User: A glutamate on one of the target's helices faces a nanobody, with an alanine and another glutamate from the nanobody lying against it. The target is a RapZ C-terminal domain-containing protein from a Saprospiraceae bacterium.

Target sequence: MSDTGLKILVRSFSYKKRTLIDDTGHGIGFVFDMRAVDNPGRIEHMKVLSGQTAEVKTYLEDKTKMPSFLEHVKGLIDITVTNFLERGFSNLTINFGCTGGQHRSVYAAEWMNGYLVATYGVEVELVHLEKETWVRE

Starting nanobody: QVQLAETGGGLVQPGGARTLSCAASESTGFIFAMGWYRQAPGKPRELVAEIVYKGYTDYGDSLKGRFTISRDNAANTVNLQMNNLAPEDTALYYCNAFVDLGKEFKSYWGQGTQVTVSS

This is the structural model for those sequences.
Amino acid sequence: MSDTGLKILVRSFSYKKRTLIDDTGHGIGFVFDMRAVDNPGRIEHMKVLSGQTAEVKTYLEDKTKMPSFLEHVKGLIDITVTNFLERGFSNLTINFGCTGGQHRSVYAAEWMNGYLVATYGVEVELVHLEKETWVRE
Amino acid sequence: QVQLAETGGGLVQPGGARTLSCAASESTGFIFAMGWYRQAPGKPRELVAEIVYKGYTDYGDSLKGRFTISRDNAANTVNLQMNNLAPEDTALYYCNAFVDLGKEFKSYWGQGTQVTVSS
């Protein structure tokens, strides 16, 4: 349990498969559209992998604009999290979407979870909303 | 083109260990990742382990931390150390190389090497 009182919900989702629901009662929060980043799912080998795997992560880090995109996301998130901690807010939601909800959005959500825990020590709940329907074969 | 030569298969007793090795021929592209997959009769092919060129690794969920993938000192060779082998590990083990050819990525597969754990 975090000693700050702020709990951050980080979600990945598919623009094709769902409309987001406000699970906390505190608003939908940020929604980042990751479709501007090159889609690893167009590569047959990676289609059955997720944004949690070493191959997809390395591809996104080294062959796409994912690092640049996330640097700007980080900047916006830092402003918000710092303010919420100072004011004692209890909830923040950060959503990452892509077409399939398997590669780009999953990578971004994993990255954000790691960043938030390491930098702020806040409680983070990470949810990959489309995990049950990921392509696996 | 990349040719993959697997070695190290064979018969092993339960609880035993094996090291599989895969040597890739010289490639006209960049080897992005190498790994091992396996297929038992009547089952789909499944990931065992992979290692990307930067050294990051992934393992299949069913391996219970018993397997380790590594690169040896000759950059185009990967090894799979398999420990505490059980009959359910019996399968044809395939080496895979995922190669960046510049305009596309391609997968190359070895012929497979059989590992049989006696029951």

How does the binder sit there?

Reply: That residue is the target's Glu55, counting sequentially along each chain, without antibody numbering. The binder's CDR1 and CDR2 lie along its helix, while CDR3 reaches the target's Ile43, His45 and Met46. Nothing here is measured: structures and effects on binding all come from a model.

User: Say what A33V/F98L/F105S does to the interaction with the target.

Reply: It is predicted to loosen it greatly, leaving no reliable pose. The binder's Ala33 in CDR1 rests on the target's Glu55, while its CDR3 rings, Phe98 and Phe105, cover the target's Ile43, His45, Met46 and Tyr59. Crowding or lost hydrophobic surface could be responsible, but the changes can't be separated. The start remains the working design.

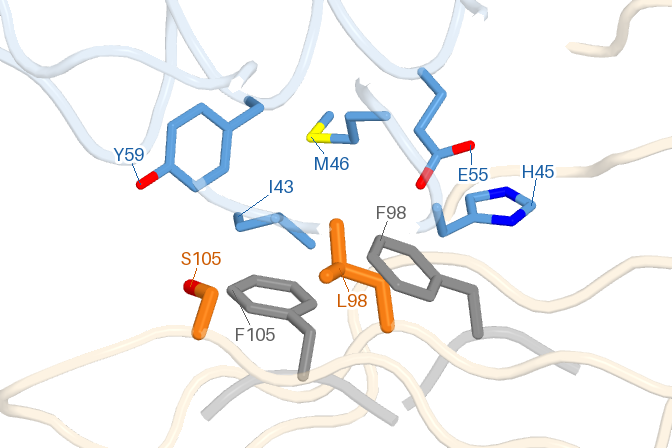
F98L and F105S near the target's Ile43, His45, Met46 and Tyr59, with old side chains gray, new ones orange and target residues blue. Only one of the repeated predictions is pictured each time, with dashes for its possible hydrogen bonds; the description keeps to bonds found in a majority of the models.

User: Is the T57K mutant worse at binding than the working design?

Reply: No, they're predicted to be comparable. Threonine and lysine at this CDR2 position both just graze the target's Ala54, so the added charge has no evident partner. Thr57 stays.

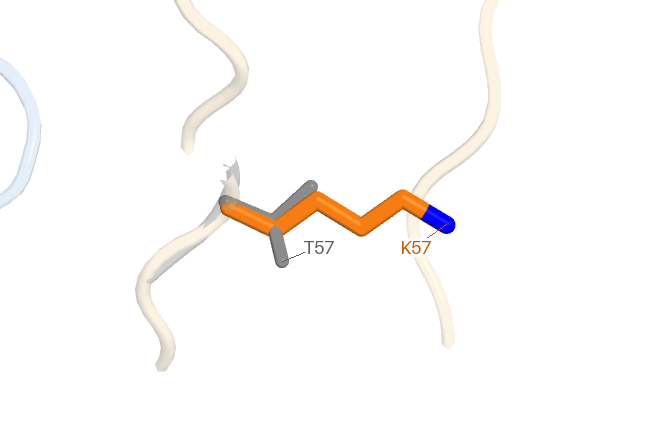
T57K, with no target residue close enough to draw.

User: If A33K were made, would binding suffer?

Reply: Yes, predicted binding would suffer badly, and the model finds no convincing pose. A lysine might seem a natural partner for the target's Glu55, but the binder's Ala33 already sits directly against it. There is probably no room for a long side chain, so alanine stays.

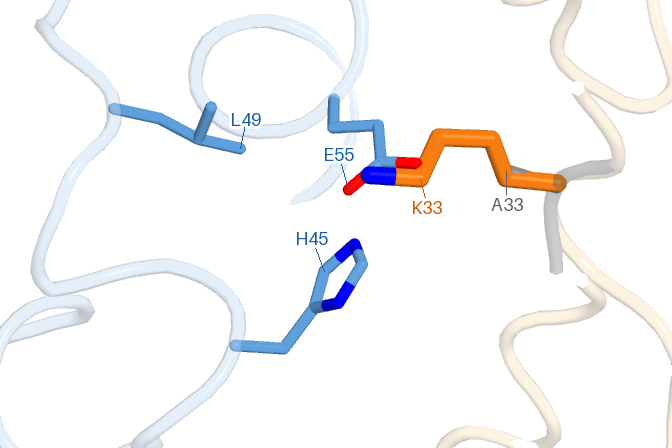
A33K laid onto the earlier design's pose, near the target's His45, Leu49 and Glu55.

User: Evaluate the effect of F30L on affinity.

Reply: Predicted affinity increases, and this mutant becomes the working design. Neither side chain at this CDR1 position keeps contact with the target, so the effect looks indirect. The binder's Phe32 now reaches the target's Met46 and its Lys54 forms a salt bridge with the target's Glu61, although its Phe98 leaves the target's Ile43.

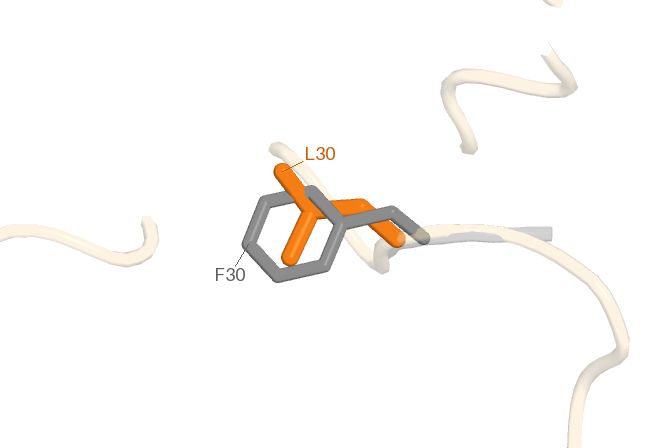
F30L, with no target residue near enough to appear.

User: Should F32N go into the affinity-maturation round?

Reply: No; it seems to undermine predicted binding severely, with no dependable pose left. The binder's Phe32 in CDR1 nestles among the target's Met46, Glu55, Thr58 and Tyr59. A small, polar asparagine presumably cannot replace that broad nonpolar surface.

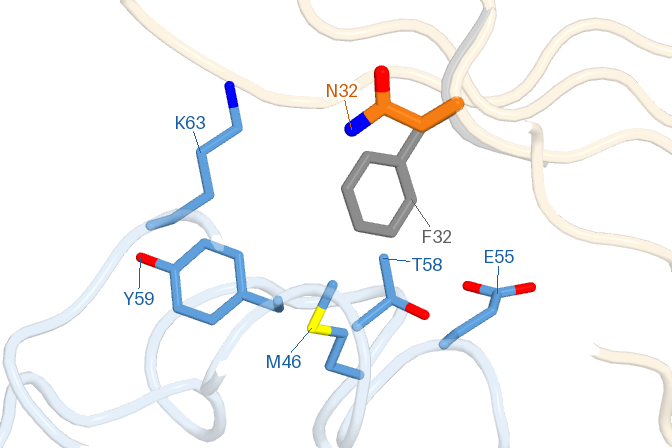
F32N laid onto the earlier design's pose, among the target's Met46, Glu55, Thr58, Tyr59 and Lys63.

User: Say what D58H does to the interaction.

Reply: It tightens the modelled interaction and is carried forward. The binder's Asp58 in CDR2 touches the target's Thr53 and Ala54, hydrogen bonding to the latter's backbone. Histidine keeps both contacts, extends to the target's Gln52 and bonds to that backbone instead. The binder's Glu50 takes over the bond to Ala54, which may help offset lost packing on the target's Met46 and Thr58.

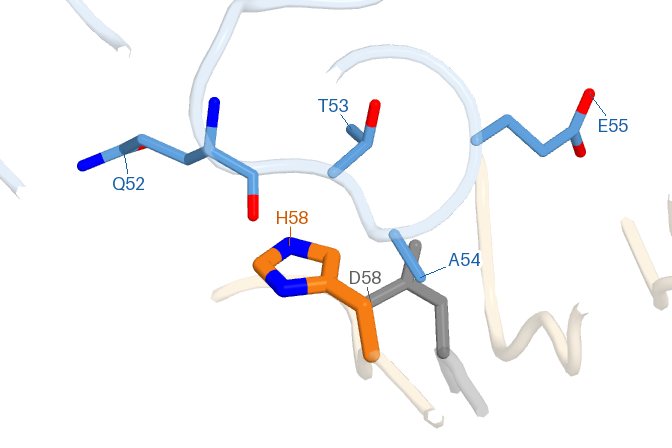
D58H beside the target's Gln52, Thr53, Ala54 and Glu55.

User: Is Y56L/S107G worse at binding than the working design?

Reply: Yes, it is predicted to be worse, and is left behind. In CDR2, the binder's Tyr56 brushes the target's Ala54, Thr58 and Glu61, whereas leucine settles on the target's Ala54 and Lys57. In CDR3, glycine gives up the hydrogen bond and packing that Ser107 makes with the target's His45. Either change could carry the cost.

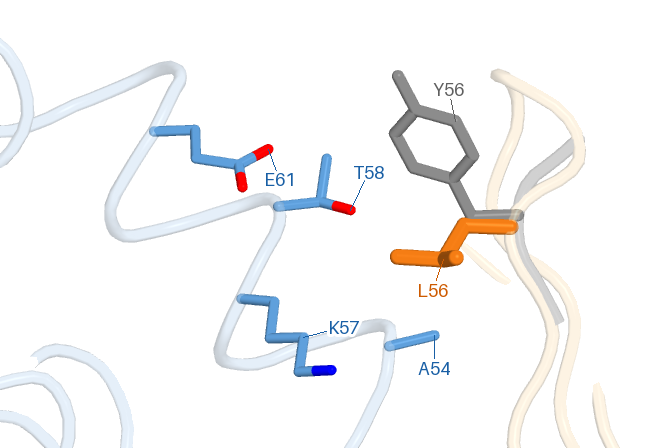
Y56L near the target's Ala54, Lys57, Thr58 and Glu61.

User: If V52T were made, would binding suffer?

Reply: Yes, heavily, according to the prediction, so it isn't kept. Threonine at this CDR2 position preserves valine's packing on the target's Ala54, Glu55 and Thr58 and adds a hydrogen bond to Thr58. The binder's Tyr56 also gains one to the target's Glu61. These contacts don't explain the drop.

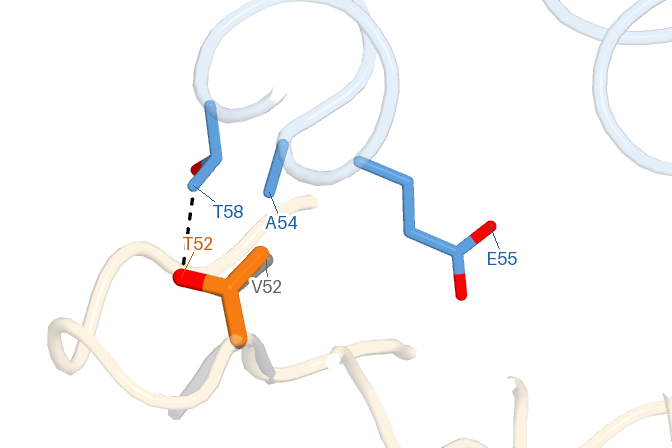
V52T against the target's Ala54, Glu55 and Thr58.

User: Evaluate the effect of V52T/H58D/K103R on affinity.

Reply: Computed affinity increases, and all three enter the working design. The binder's Thr52 again bonds to the target's Thr58, and its restored Asp58 regains the backbone of the target's Ala54. Packing on the target's Met46 and Thr58 returns. Position 103 in CDR3 has no lasting contact as lysine or arginine. Threonine may suit position 52 when aspartate rather than histidine occupies 58, though a role for Arg103 can't be excluded.

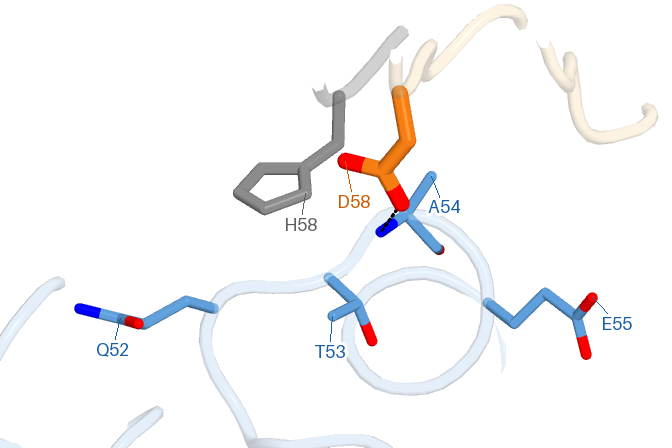
H58D beside the target's Gln52, Thr53, Ala54 and Glu55.

User: Should L30F/Y56R/R103K go into the maturation round?

Reply: No; it is expected to weaken binding sharply. The binder's Tyr56 now lies across the target's Ala54, Lys57, Thr58 and Glu61, hydrogen bonding to Glu61. Arginine makes a salt bridge there but loses Thr58. Neither Phe30 nor Lys103 of the binder holds the target, and its Phe32 slips off the target's Met46 and Glu55. Undoing the helpful F30L may contribute, so arginine can't be blamed alone.

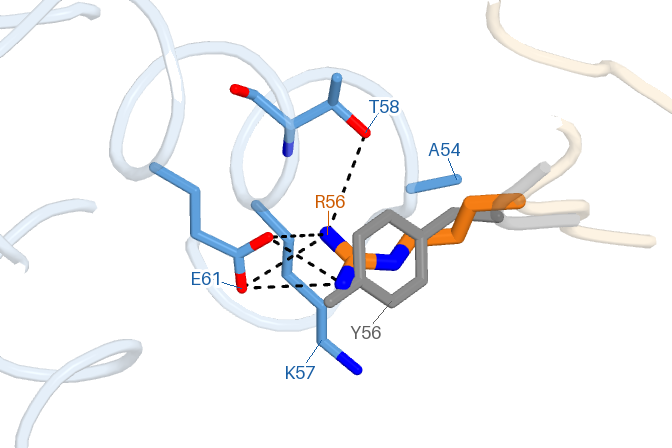
Y56R near the target's Ala54, Lys57, Thr58 and Glu61.

User: Say what F32Y/A33K/E50N does to the interaction.

Reply: It loosens the predicted interaction drastically, and no credible pose remains. The binder's Phe32, Ala33 and Glu50 all touch the target's Glu55. Replacing Glu50 in CDR2 removes a nearby like charge, but any benefit is hidden. A33K abolishes a reliable pose by itself and could be enough here. None is kept.

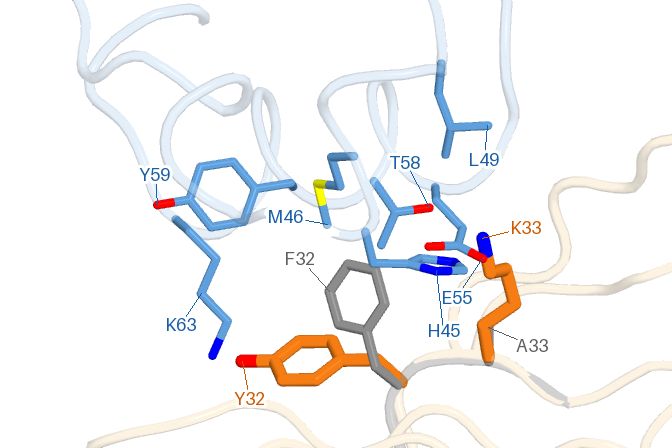
F32Y and A33K laid onto the earlier design's pose, near the target's Met46, Glu55, Thr58 and Tyr59.

User: Is T57V worse at binding than the working design?

Reply: No, the model rates them alike. Valine, like threonine, only skims the target's Ala54, so the hydroxyl seems dispensable. The working design is unchanged.

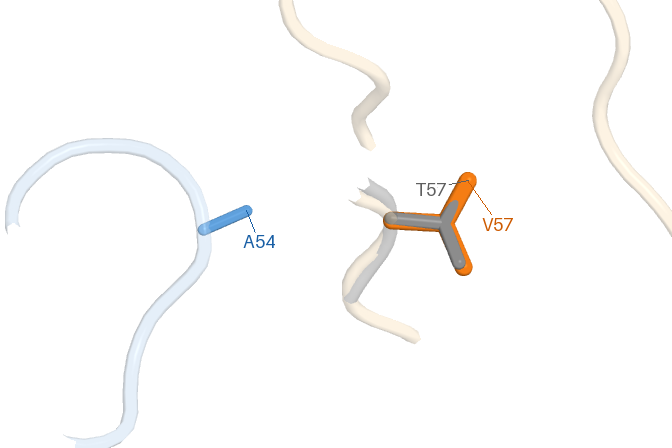
T57V next to the target's Ala54.

User: If T57S/S107E were made, would binding suffer?

Reply: No, predicted binding would actually improve, and both changes are adopted. The binder's Ser57 stays marginal beside the target's Ala54, while Glu107 loses serine's faint touch on the target's His45. The binder's Phe105 gains the target's His45 and Met46, as its Phe98 leaves the target's Glu55. A resettling of CDR3 may explain the gain.

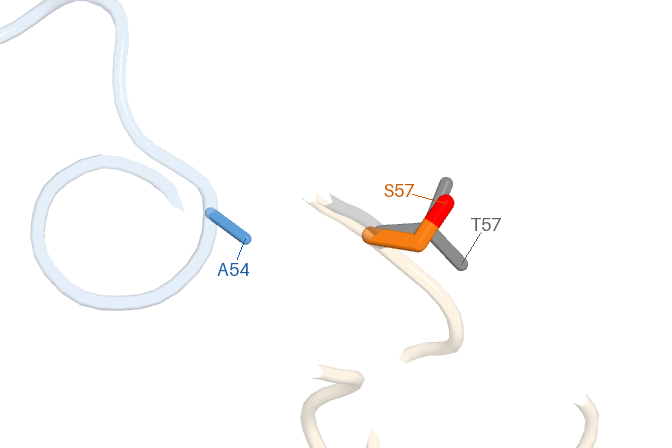
T57S next to the target's Ala54.

User: Evaluate the effect of D58Y on affinity.

Reply: Predicted affinity falls steeply, so Asp58 stays. Tyrosine rests on the target's Gln52 and Thr53 but loses Ala54, and the binder's Tyr53 stops packing against the target's Asp62. Aspartate and histidine each hydrogen bond to the target's backbone here; the bulkier tyrosine doesn't, which may be the difference.

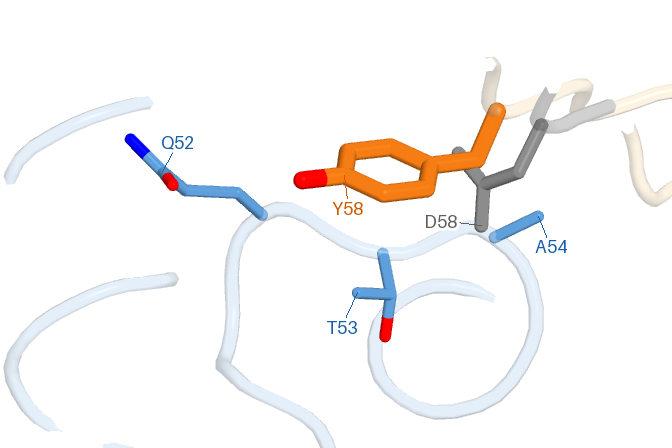
D58Y beside the target's Gln52, Thr53 and Ala54.

User: Should F32Y/Y56R go into the maturation round?

Reply: No; predicted binding deteriorates so far that no pose is trustworthy. A hydroxyl on the binder's Phe32 may fit poorly among the target's Met46, Glu55, Thr58 and Tyr59, and arginine replaces the Tyr56 ring lying along the helix. Both changes appear only in combinations, so their shares are unknown.

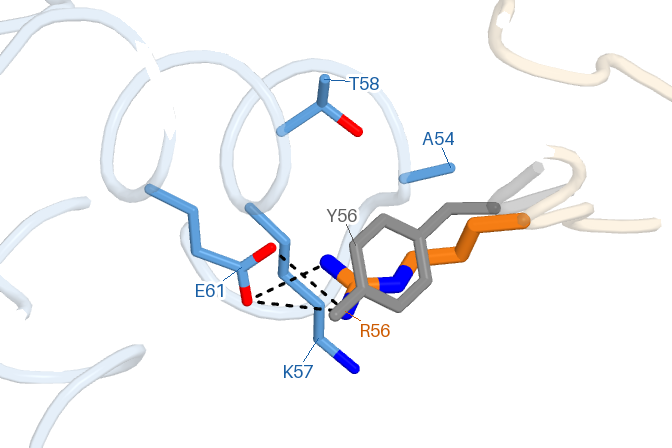
Y56R with the target's Ala54, Lys57, Thr58 and Glu61.

User: Say what S57T does to the interaction.

Reply: Nothing notable; the modelled interaction holds, and Ser57 stays. Both side chains hardly reach the target's Ala54. Since this reversal has little effect, S107E probably supplies the earlier paired gain.

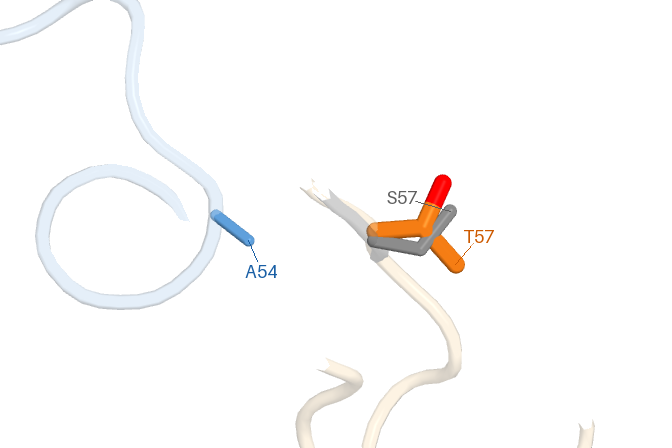
S57T next to the target's Ala54.

User: Is E50Y/S57D worse at binding than the working design?

Reply: Yes, worse in the prediction, so neither is kept. The binder's Tyr50 still touches the target's Glu55, without the like charge, and its Asp57 only grazes the target's Ala54. However, its Phe105 loses the target's His45 and Met46. Tyrosine's bulk or aspartate's charge might shift the fit.

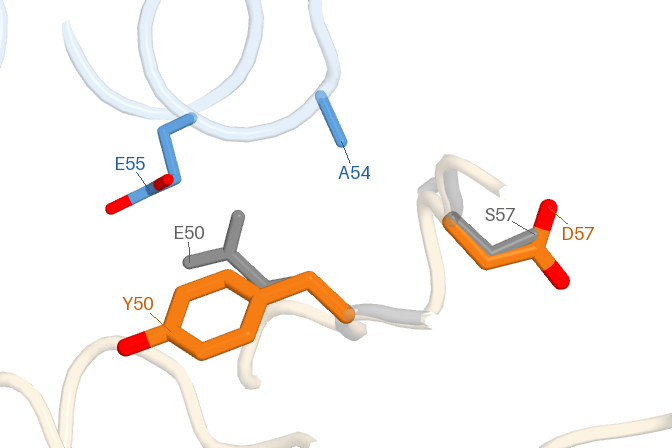
E50Y and S57D near the target's Ala54 and Glu55.

User: Which design comes out best overall?

Reply: The one carrying F30L/V52T/T57S/K103R/S107E. It is predicted to bind far better than the start, with a confidently modelled interface.

Final nanobody: QVQLAETGGGLVQPGGARTLSCAASESTGLIFAMGWYRQAPGKPRELVAEITYKGYSDYGDSLKGRFTISRDNAANTVNLQMNNLAPEDTALYYCNAFVDLGREFKEYWGQGTQVTVSS

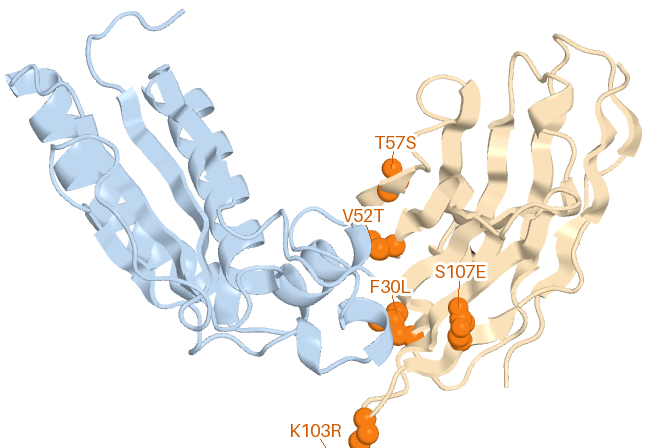
The final complex, with the target pale blue, the binder pale orange and side chains differing from the start as orange spheres.

User: What does this target want from a binder?

Reply: The predictions favor phenylalanine at binder position 32, against the target's Met46, Glu55, Thr58 and Tyr59, with a small alanine at 33. In CDR3 they favor keeping Phe98 and Phe105 over the target's Ile43, His45 and Met46 patch, with Asp100 pairing with the target's Lys63.

In CDR2, the favored design has Tyr53 and Tyr56 hydrogen bonding to the target's Asp62 and Glu61, and Lys54 bridging both acids. Binder position 58 seems to need a side chain that bonds to the target's backbone, with aspartate preferred alongside Thr52. The binder's Leu30 and probably Glu107 help indirectly, while position 57 accepts serine, threonine, valine or lysine.

The predictions argue against asparagine at binder position 32, lysine at 33, tyrosine at 58, and Thr52 alongside His58. Replacing the binder's Tyr56 or Glu50 also fares poorly, though only ever in combination with other changes.